User: The target is the N1R/p28-like protein from Entomopoxvirinae.

Target sequence: MRIENINEDFTKSDLKYSIITFVSSDFIMCKDTFLMYIKKKYNSIKELKKQKKKSGEVAYINKNNKYIFYIIIADYIENNVNILNILKAICDLKKLIEYLKITDIMSSRLHINNVYKDTKIIYDYFKEIMPDNLNLYLLS

Starting nanobody, numbered sequentially: QVQLVESGGGLVQPRGSLRLSCAASGFTFSIYFMSWYRQAPGKEREMVSTILQSGTTINYSDSVKGRFTISRDNAKNTVYLHMNSLKPEDTAVYYCNAFYGRNEPWGQGTQVTVSS

Here is the predicted structure of the unmutated complex.
């Protein structure tokens, strides 16, 4: 996969590609500005909760052939993040990306950098297991 | 038939070393990430170390970091745990685990006992 940094604030982006987010299964997002922005723009919490996804899995919604992925890495927002659950959820995302034939995804650099104490391991996981033709665009 | 078989456990003195092996069969080993877990009596099973498919990306729990080394040999369908500077607190049943998609086979475990 290729990872590109885009010099553009996520609040000013047209968000033209499918989006990935990292969340807890309770969908409490109040401490992350990117998550709050995506919540306000797509407002799908009721639909996401109906999917009953747990830590290690991915919930998603389809908005006009654009997918918003919610990579579930903890049961509650206050929980310590288990690296194994991150890896399991990224594997689940890989299967969805391949099934849906997605080639371009985007997220926030600051959001991803706050997922786990060792930021490098998140990017290493993506590079290791995602398809070679997948592009990830990181907004400011 | 999907199978993970651990070996190499035993009784060892404090500050000693052991090498655990986990032989895999019945599935495409190279597409799975592999982990070692352990469970001490009366405690919950905990992750010890994880190694990704290529063997270059590795994570350790804080309790074993610097003392244990995980590795894999995709040609031999085997994952290893080299355990150095063993402590009584490392006494547990050690389990091999594999994960890809929704498939998560486990081994039966091998006992490691650290005593003087």
């Amino acid at each position: 996969m290729r990872i590109e940094n885009i010099n553009e604030d996520f609040t000013k982006s047209d968000l033209k590609y499918s989006i990935i987010t990292f969340v807890s299964s309770d969908f409490i997002m109040c401490k992350d500005t990117f998550l709050m922005y995506i919540k306000k723009k797509y407002n799908s919490i009721k639909e996401l909760k109906k999917q009953k996804k747990k830590s290690g899995e991915v919930a998603y919604i389809n908005k006009n052939n654009k997918y918003i992925f919610y990579i579930i890495i903890a049961d509650y927002i206050e929980n310590n993040v288990n690296i194994l659950n991150i890896l399991k959820a990224i594997c689940d995302l890989k299967k969805l990306i391949e099934y849906l034939k997605i080639t371009d995804i985007m997220s926030s650099r600051l959001h991803i950098n706050n997922v786990y104490k060792d930021t490098k391991i998140i990017y290493d996981y993506f590079k290791e297991i995602m398809p070679d033709n997948l592009n990830l665009y990181l907004l400011s | 038939q999907v199978q993970l078989v651990e070996s190499g456990g035993g009784l060892v003195q404090p500050r000693g070393s052991l090498r655990l092996s986990c032989a895999a069969s019945g599935f495409t080993f190279s597409i799975y990430f592999m982990s070692w877990y352990r469970q001490a009596p009366g405690k919950e099973r905990e992750m010890v170390s994880t190694i990704l498919q290529s063997g270059t990306t590795i994570n350790y729990s804080d309790s074993v970091k610097g003392r244990f080394t995980i590795s894999r040999d995709n040609a031999k369908n085997t994952v290893y745990l080299h355990m150095n500077s063993l402590k009584p607190e490392d006494t547990a049943v050690y389990y091999c685990n594999a994960f890809y998609g929704r498939n998560e086979p486990w081994g039966q475990g091998t006992q490691v006992t650290v005593s003087s």

All structures and effects discussed here are computed, not measured.

The first round is N97F, in the binder's CDR3. What happens?

Model: The swap is predicted to boost binding. N97 has no stable contact, whereas F97 rests against the target's L84, which the binder's Y37 stops touching. An aromatic ring probably suits that exposed leucine better than a small polar amide does. This design becomes the reference.

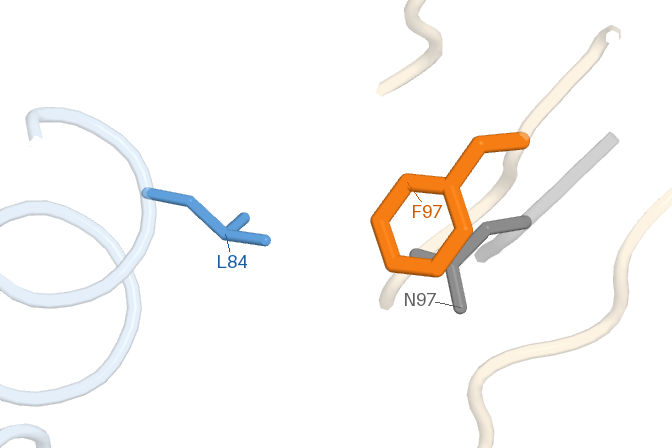
N97F beside the target's L84, with the old side chain gray, the new one orange and target residues blue, as in all close-ups. Only one of the repeated predictions is pictured each time, with dashes for its possible hydrogen bonds; the description keeps to bonds found in a majority of the models.

User: What about R102G, also in CDR3?

Model: Predicted binding is essentially unchanged. Neither arginine nor glycine holds a lasting contact here, so the long, charged side chain appears to contribute little. The reference keeps R102.

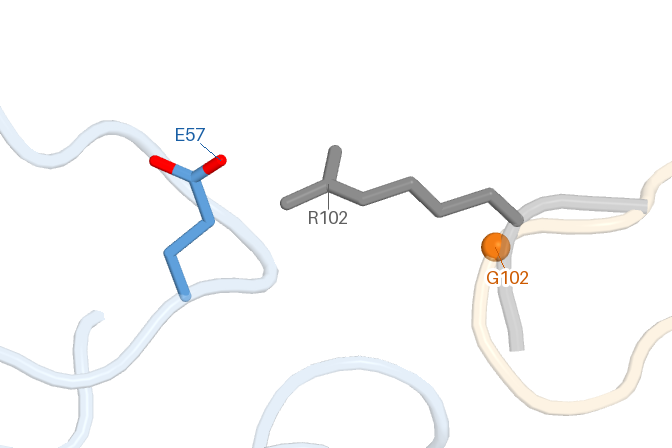
R102G, with the target's E57.

User: And L52A together with T56S, in CDR2?

Model: The modelled interface deteriorates sharply, and no reliable pose emerges. In the reference, L52 lies against the target's L87, Y125, E128 and I129, while T56 only grazes E128. Losing leucine's bulk is the likelier cause, though the paired swaps leave that uncertain. Neither is kept.

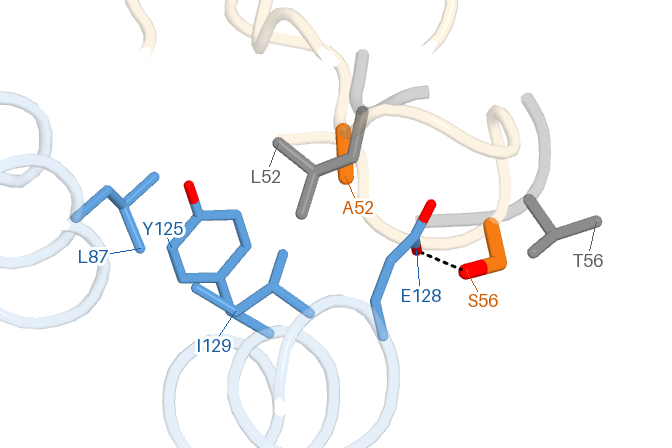
L52A and T56S, with the target's L87, Y125, E128 and I129.

User: How does S54E in CDR2 fare?

Model: It is computed to be highly unfavorable, so S54 stays. The serine hydrogen-bonds to the target's E128 through both backbone and side chain, while the variant has no dependable pose. Glutamate would put one negative charge beside another, and repulsion is a plausible explanation.

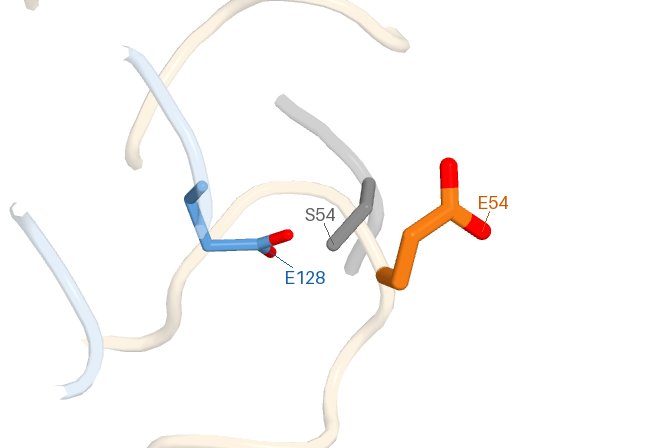
S54E, with the target's E128.

User: What do Q53K in CDR2 and N103R in CDR3 do together?

Model: The pair is expected to help. K53 keeps the glutamine's backbone hydrogen bond to the target's E128 and now also leans against that residue. Position 103 has no persistent contact before or after. The binder's F33 shifts too, trading the target's C91 and I129 for L84 and Y125.

Added positive charge may suit the acidic surface around E128, but neither swap can be credited alone. Both enter the reference.

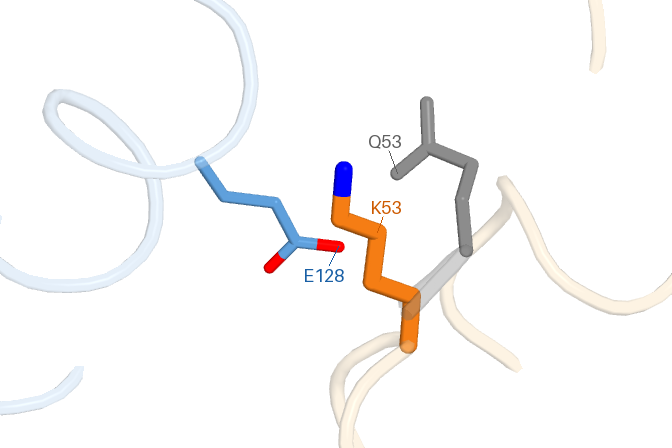
Q53K, with the target's E128.

User: What follows from E104Q, in CDR3?

Model: The design is far less likely to bind, by the model. E104 forms a salt bridge with the target's K88, and with glutamine the model cannot place the binder reliably. Glutamine is similar in size but neutral, which suggests that the charge itself matters. E104 is retained.

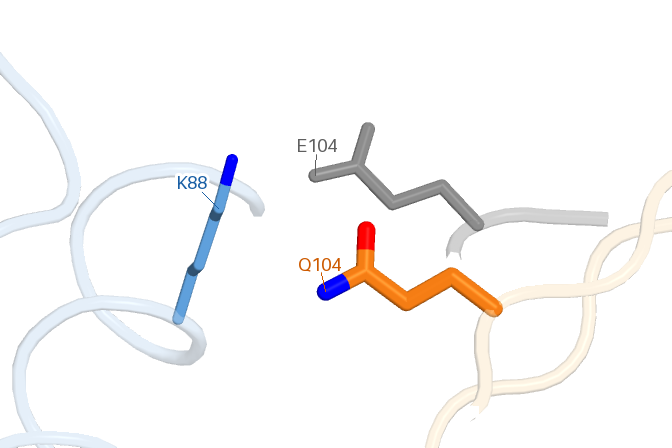
E104Q, with the target's K88.

User: How about T57M, in CDR2?

Model: This is predicted to diminish binding severely, leaving no trustworthy pose. T57 nestles against the target's I121 and D124 and hydrogen-bonds to D124. Methionine lacks the hydroxyl and is longer, so it may both forfeit the bond and crowd the site. The reference is unchanged.

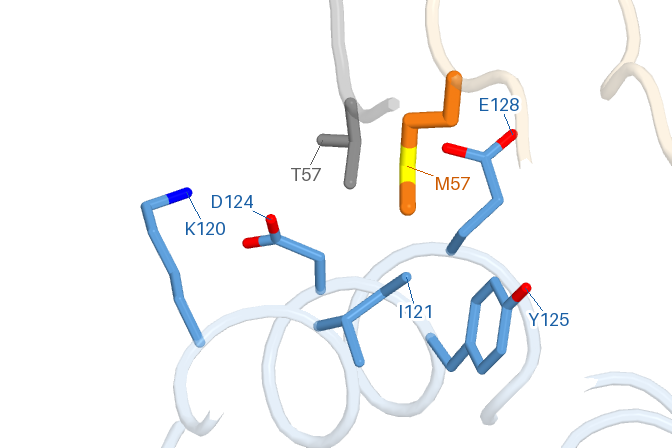
T57M, with the target's K120, I121, D124, Y125 and E128.

User: What is the effect of L52K?

Model: It is expected to hurt badly and is dropped. In the current reference, L52 sits among the target's I121, D124, Y125 and E128; the lysine variant finds no convincing pose. Despite the acidic neighbors, this spot seems to need leucine's nonpolar shape more than a positive charge.

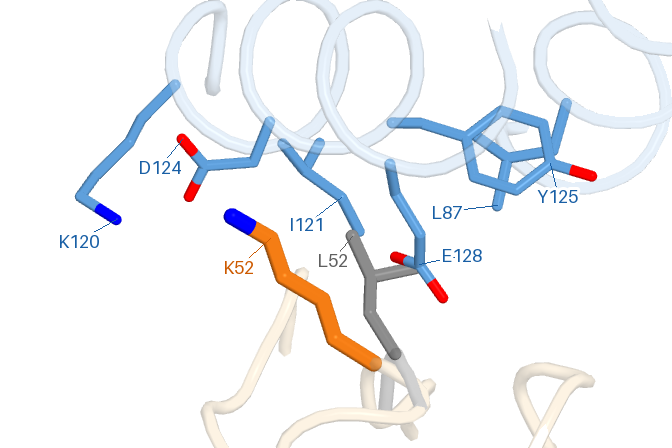
L52K laid onto the reference pose, with the target's L87, K120, I121, D124, Y125 and E128.

User: And I31L with F33W, both in CDR1?

Model: Together they are computed to be strongly unfavorable. Position 31 has no settled contact with either side chain. F33 touches the target's L84, L87 and Y125, but W33 retains only L87, and the binder's L52 and T57 both lose the target's I121. The larger ring may pry the surfaces apart, although I31L could share the blame. Neither carries forward.

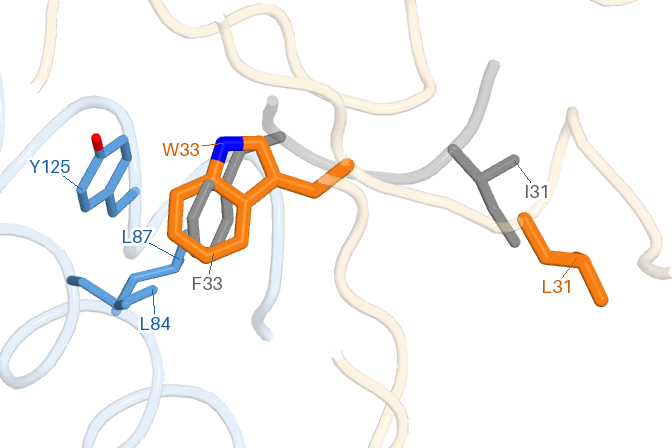
F33W and I31L, with the target's L84, L87 and Y125.

User: What does T57R do?

Model: The modelled interface deteriorates greatly, so threonine stays. Arginine could in principle pair with the target's D124, yet it makes no sustained contact, giving up threonine's hydrogen bond and its fit against I121 and D124. The pose shifts, and the binder's N59 loses its hydrogen bond to the target's Y116. As with methionine, the side chain may simply be too long.

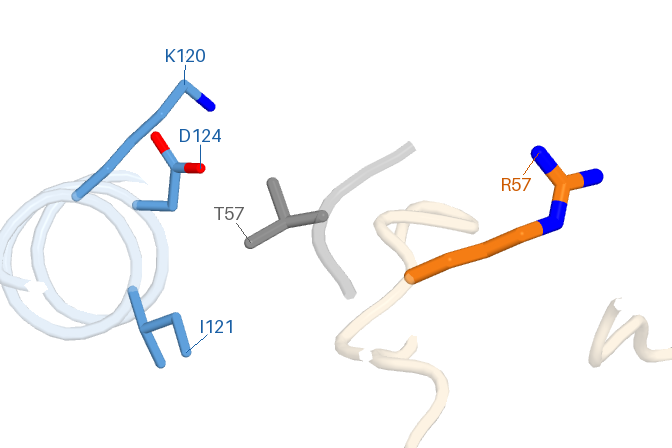
T57R, with the target's K120, I121 and D124.

User: How does L52I compare with the reference?

Model: By the model, it is much less likely to bind, and it is set aside. Isoleucine still meets the target's Y125 and E128 but loses I121 and D124. The backbone hydrogen bond from the binder's K53 to E128 also disappears. Isoleucine matches leucine in size but branches closer to the backbone, so shape appears to matter as well as hydrophobicity.

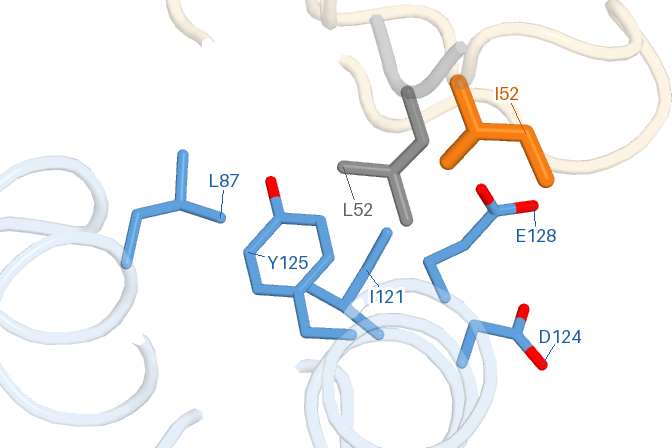
L52I, with the target's L87, I121, D124, Y125 and E128.

User: And L52V?

Model: Valine is predicted to diminish binding greatly. Like isoleucine, it keeps the target's Y125 and E128 while missing I121 and D124, and the binder's K53 again loses its backbone bond. A shorter side chain with the same early branch presumably cannot span the patch. The reference keeps L52.

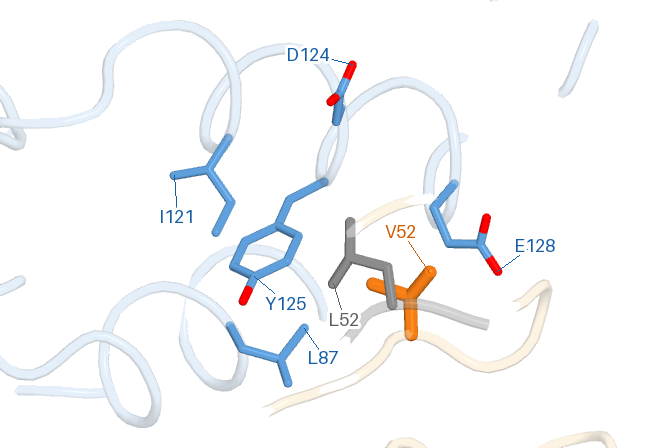
L52V, with the target's L87, I121, D124, Y125 and E128.

User: What if L52I is combined with F99Y, in CDR3?

Model: That combination is expected to hurt substantially. I52 again reaches only the target's Y125 and E128, while Y99 preserves phenylalanine's contacts with K88 and C91. The pose moves, and the binder's T57 loses its hydrogen bond to the target's D124. Since L52I alone already causes a large predicted loss, this says little about tyrosine, except that it brings no rescue. Both swaps are discarded.

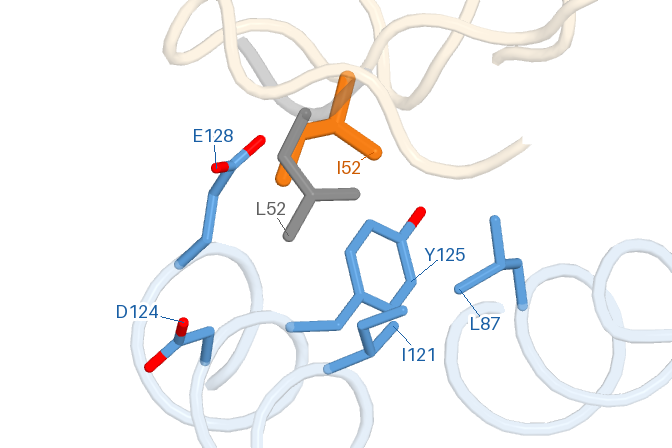
L52I, with the target's L87, I121, D124, Y125 and E128.

User: What comes of Y100D, in CDR3?

Model: The modelled interface improves, and this becomes the reference. Neither tyrosine nor aspartate has a stable target contact, so direct interactions do not explain the gain. Elsewhere, the binder's Y32 settles against the target's C91, Y125 and I129, and the binder's R102 no longer sits near the like-charged K95 of the target. K53 stops leaning on E128 but keeps its backbone bond. The swap may act indirectly, by letting the loops rearrange.

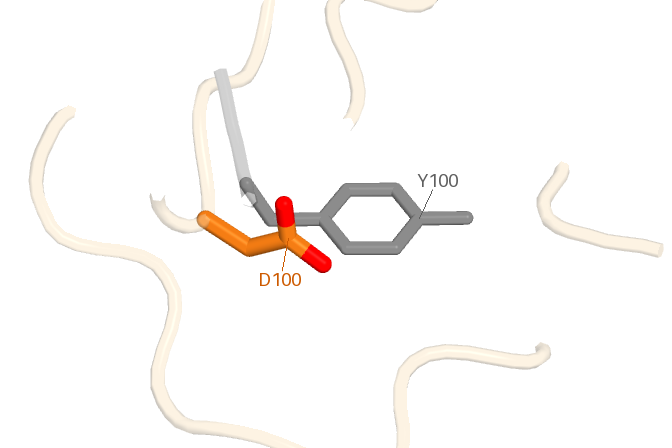
Y100D, with no target residue close enough to be drawn.

User: How does T57D fare?

Model: It is computed to be very unfavorable and is not adopted. Aspartate holds none of threonine's contacts with the target's I121 and D124, and the binder's Y32 and F33 both lose the target's Y125. New contacts with the target's L84 do not compensate. Aspartate is small, so length cannot be the whole story at this position; here, a hydrogen-bond donor gives way to a charge that D124 probably repels.

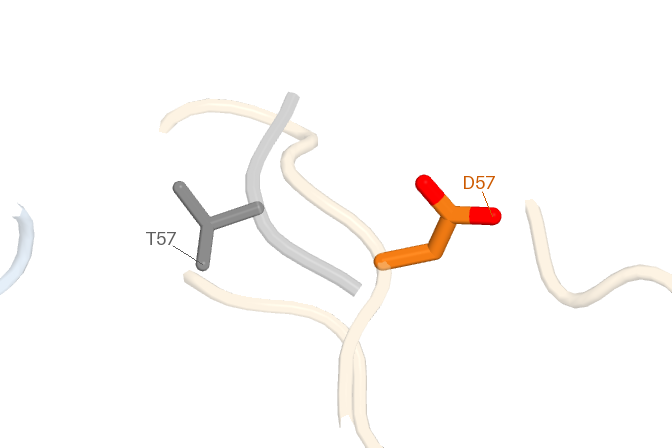
T57D, with the old binder laid onto the new pose and no target residue close enough to be drawn.

User: Which design is best overall?

Model: The one carrying Q53K, N97F, Y100D and N103R. It is far more likely to bind than the starting nanobody, by the model, and its interface is predicted with confidence.

Final sequence: QVQLVESGGGLVQPRGSLRLSCAASGFTFSIYFMSWYRQAPGKEREMVSTILKSGTTINYSDSVKGRFTISRDNAKNTVYLHMNSLKPEDTAVYYCFAFDGRREPWGQGTQVTVSS

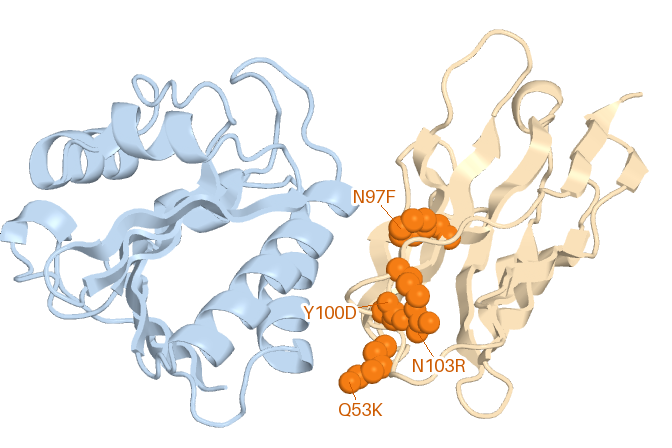
The final complex, with the target pale blue, the binder pale orange and side chains that differ from the start as orange spheres.

User: What does this target want from a binder?

Model: The predictions favor aromatic cover for the target's hydrophobic helical surface: the binder's F97 on L84, F33 on L84, L87 and Y125, F99 on K88 and C91, and Y32 on C91, Y125 and I129.

In CDR2, they favor a precise fit, with leucine at 52 spanning the target's I121 to E128, threonine at 57 bonding to D124, and S54 and the K53 backbone bonding to E128. Around the edge, the binder's N59 bonds to the target's Y116 and D118, and its D62 and E104 pair with the target's K117 and K88, respectively. Aspartate is preferred to tyrosine at binder position 100, apparently indirectly.

The changes to avoid in the binder, by these predictions, are acidic side chains at 54 or 57, long ones at 57, shorter, differently branched or charged replacements for L52, loss of the negative charge at 104 and, less certainly, a bulkier ring at 33.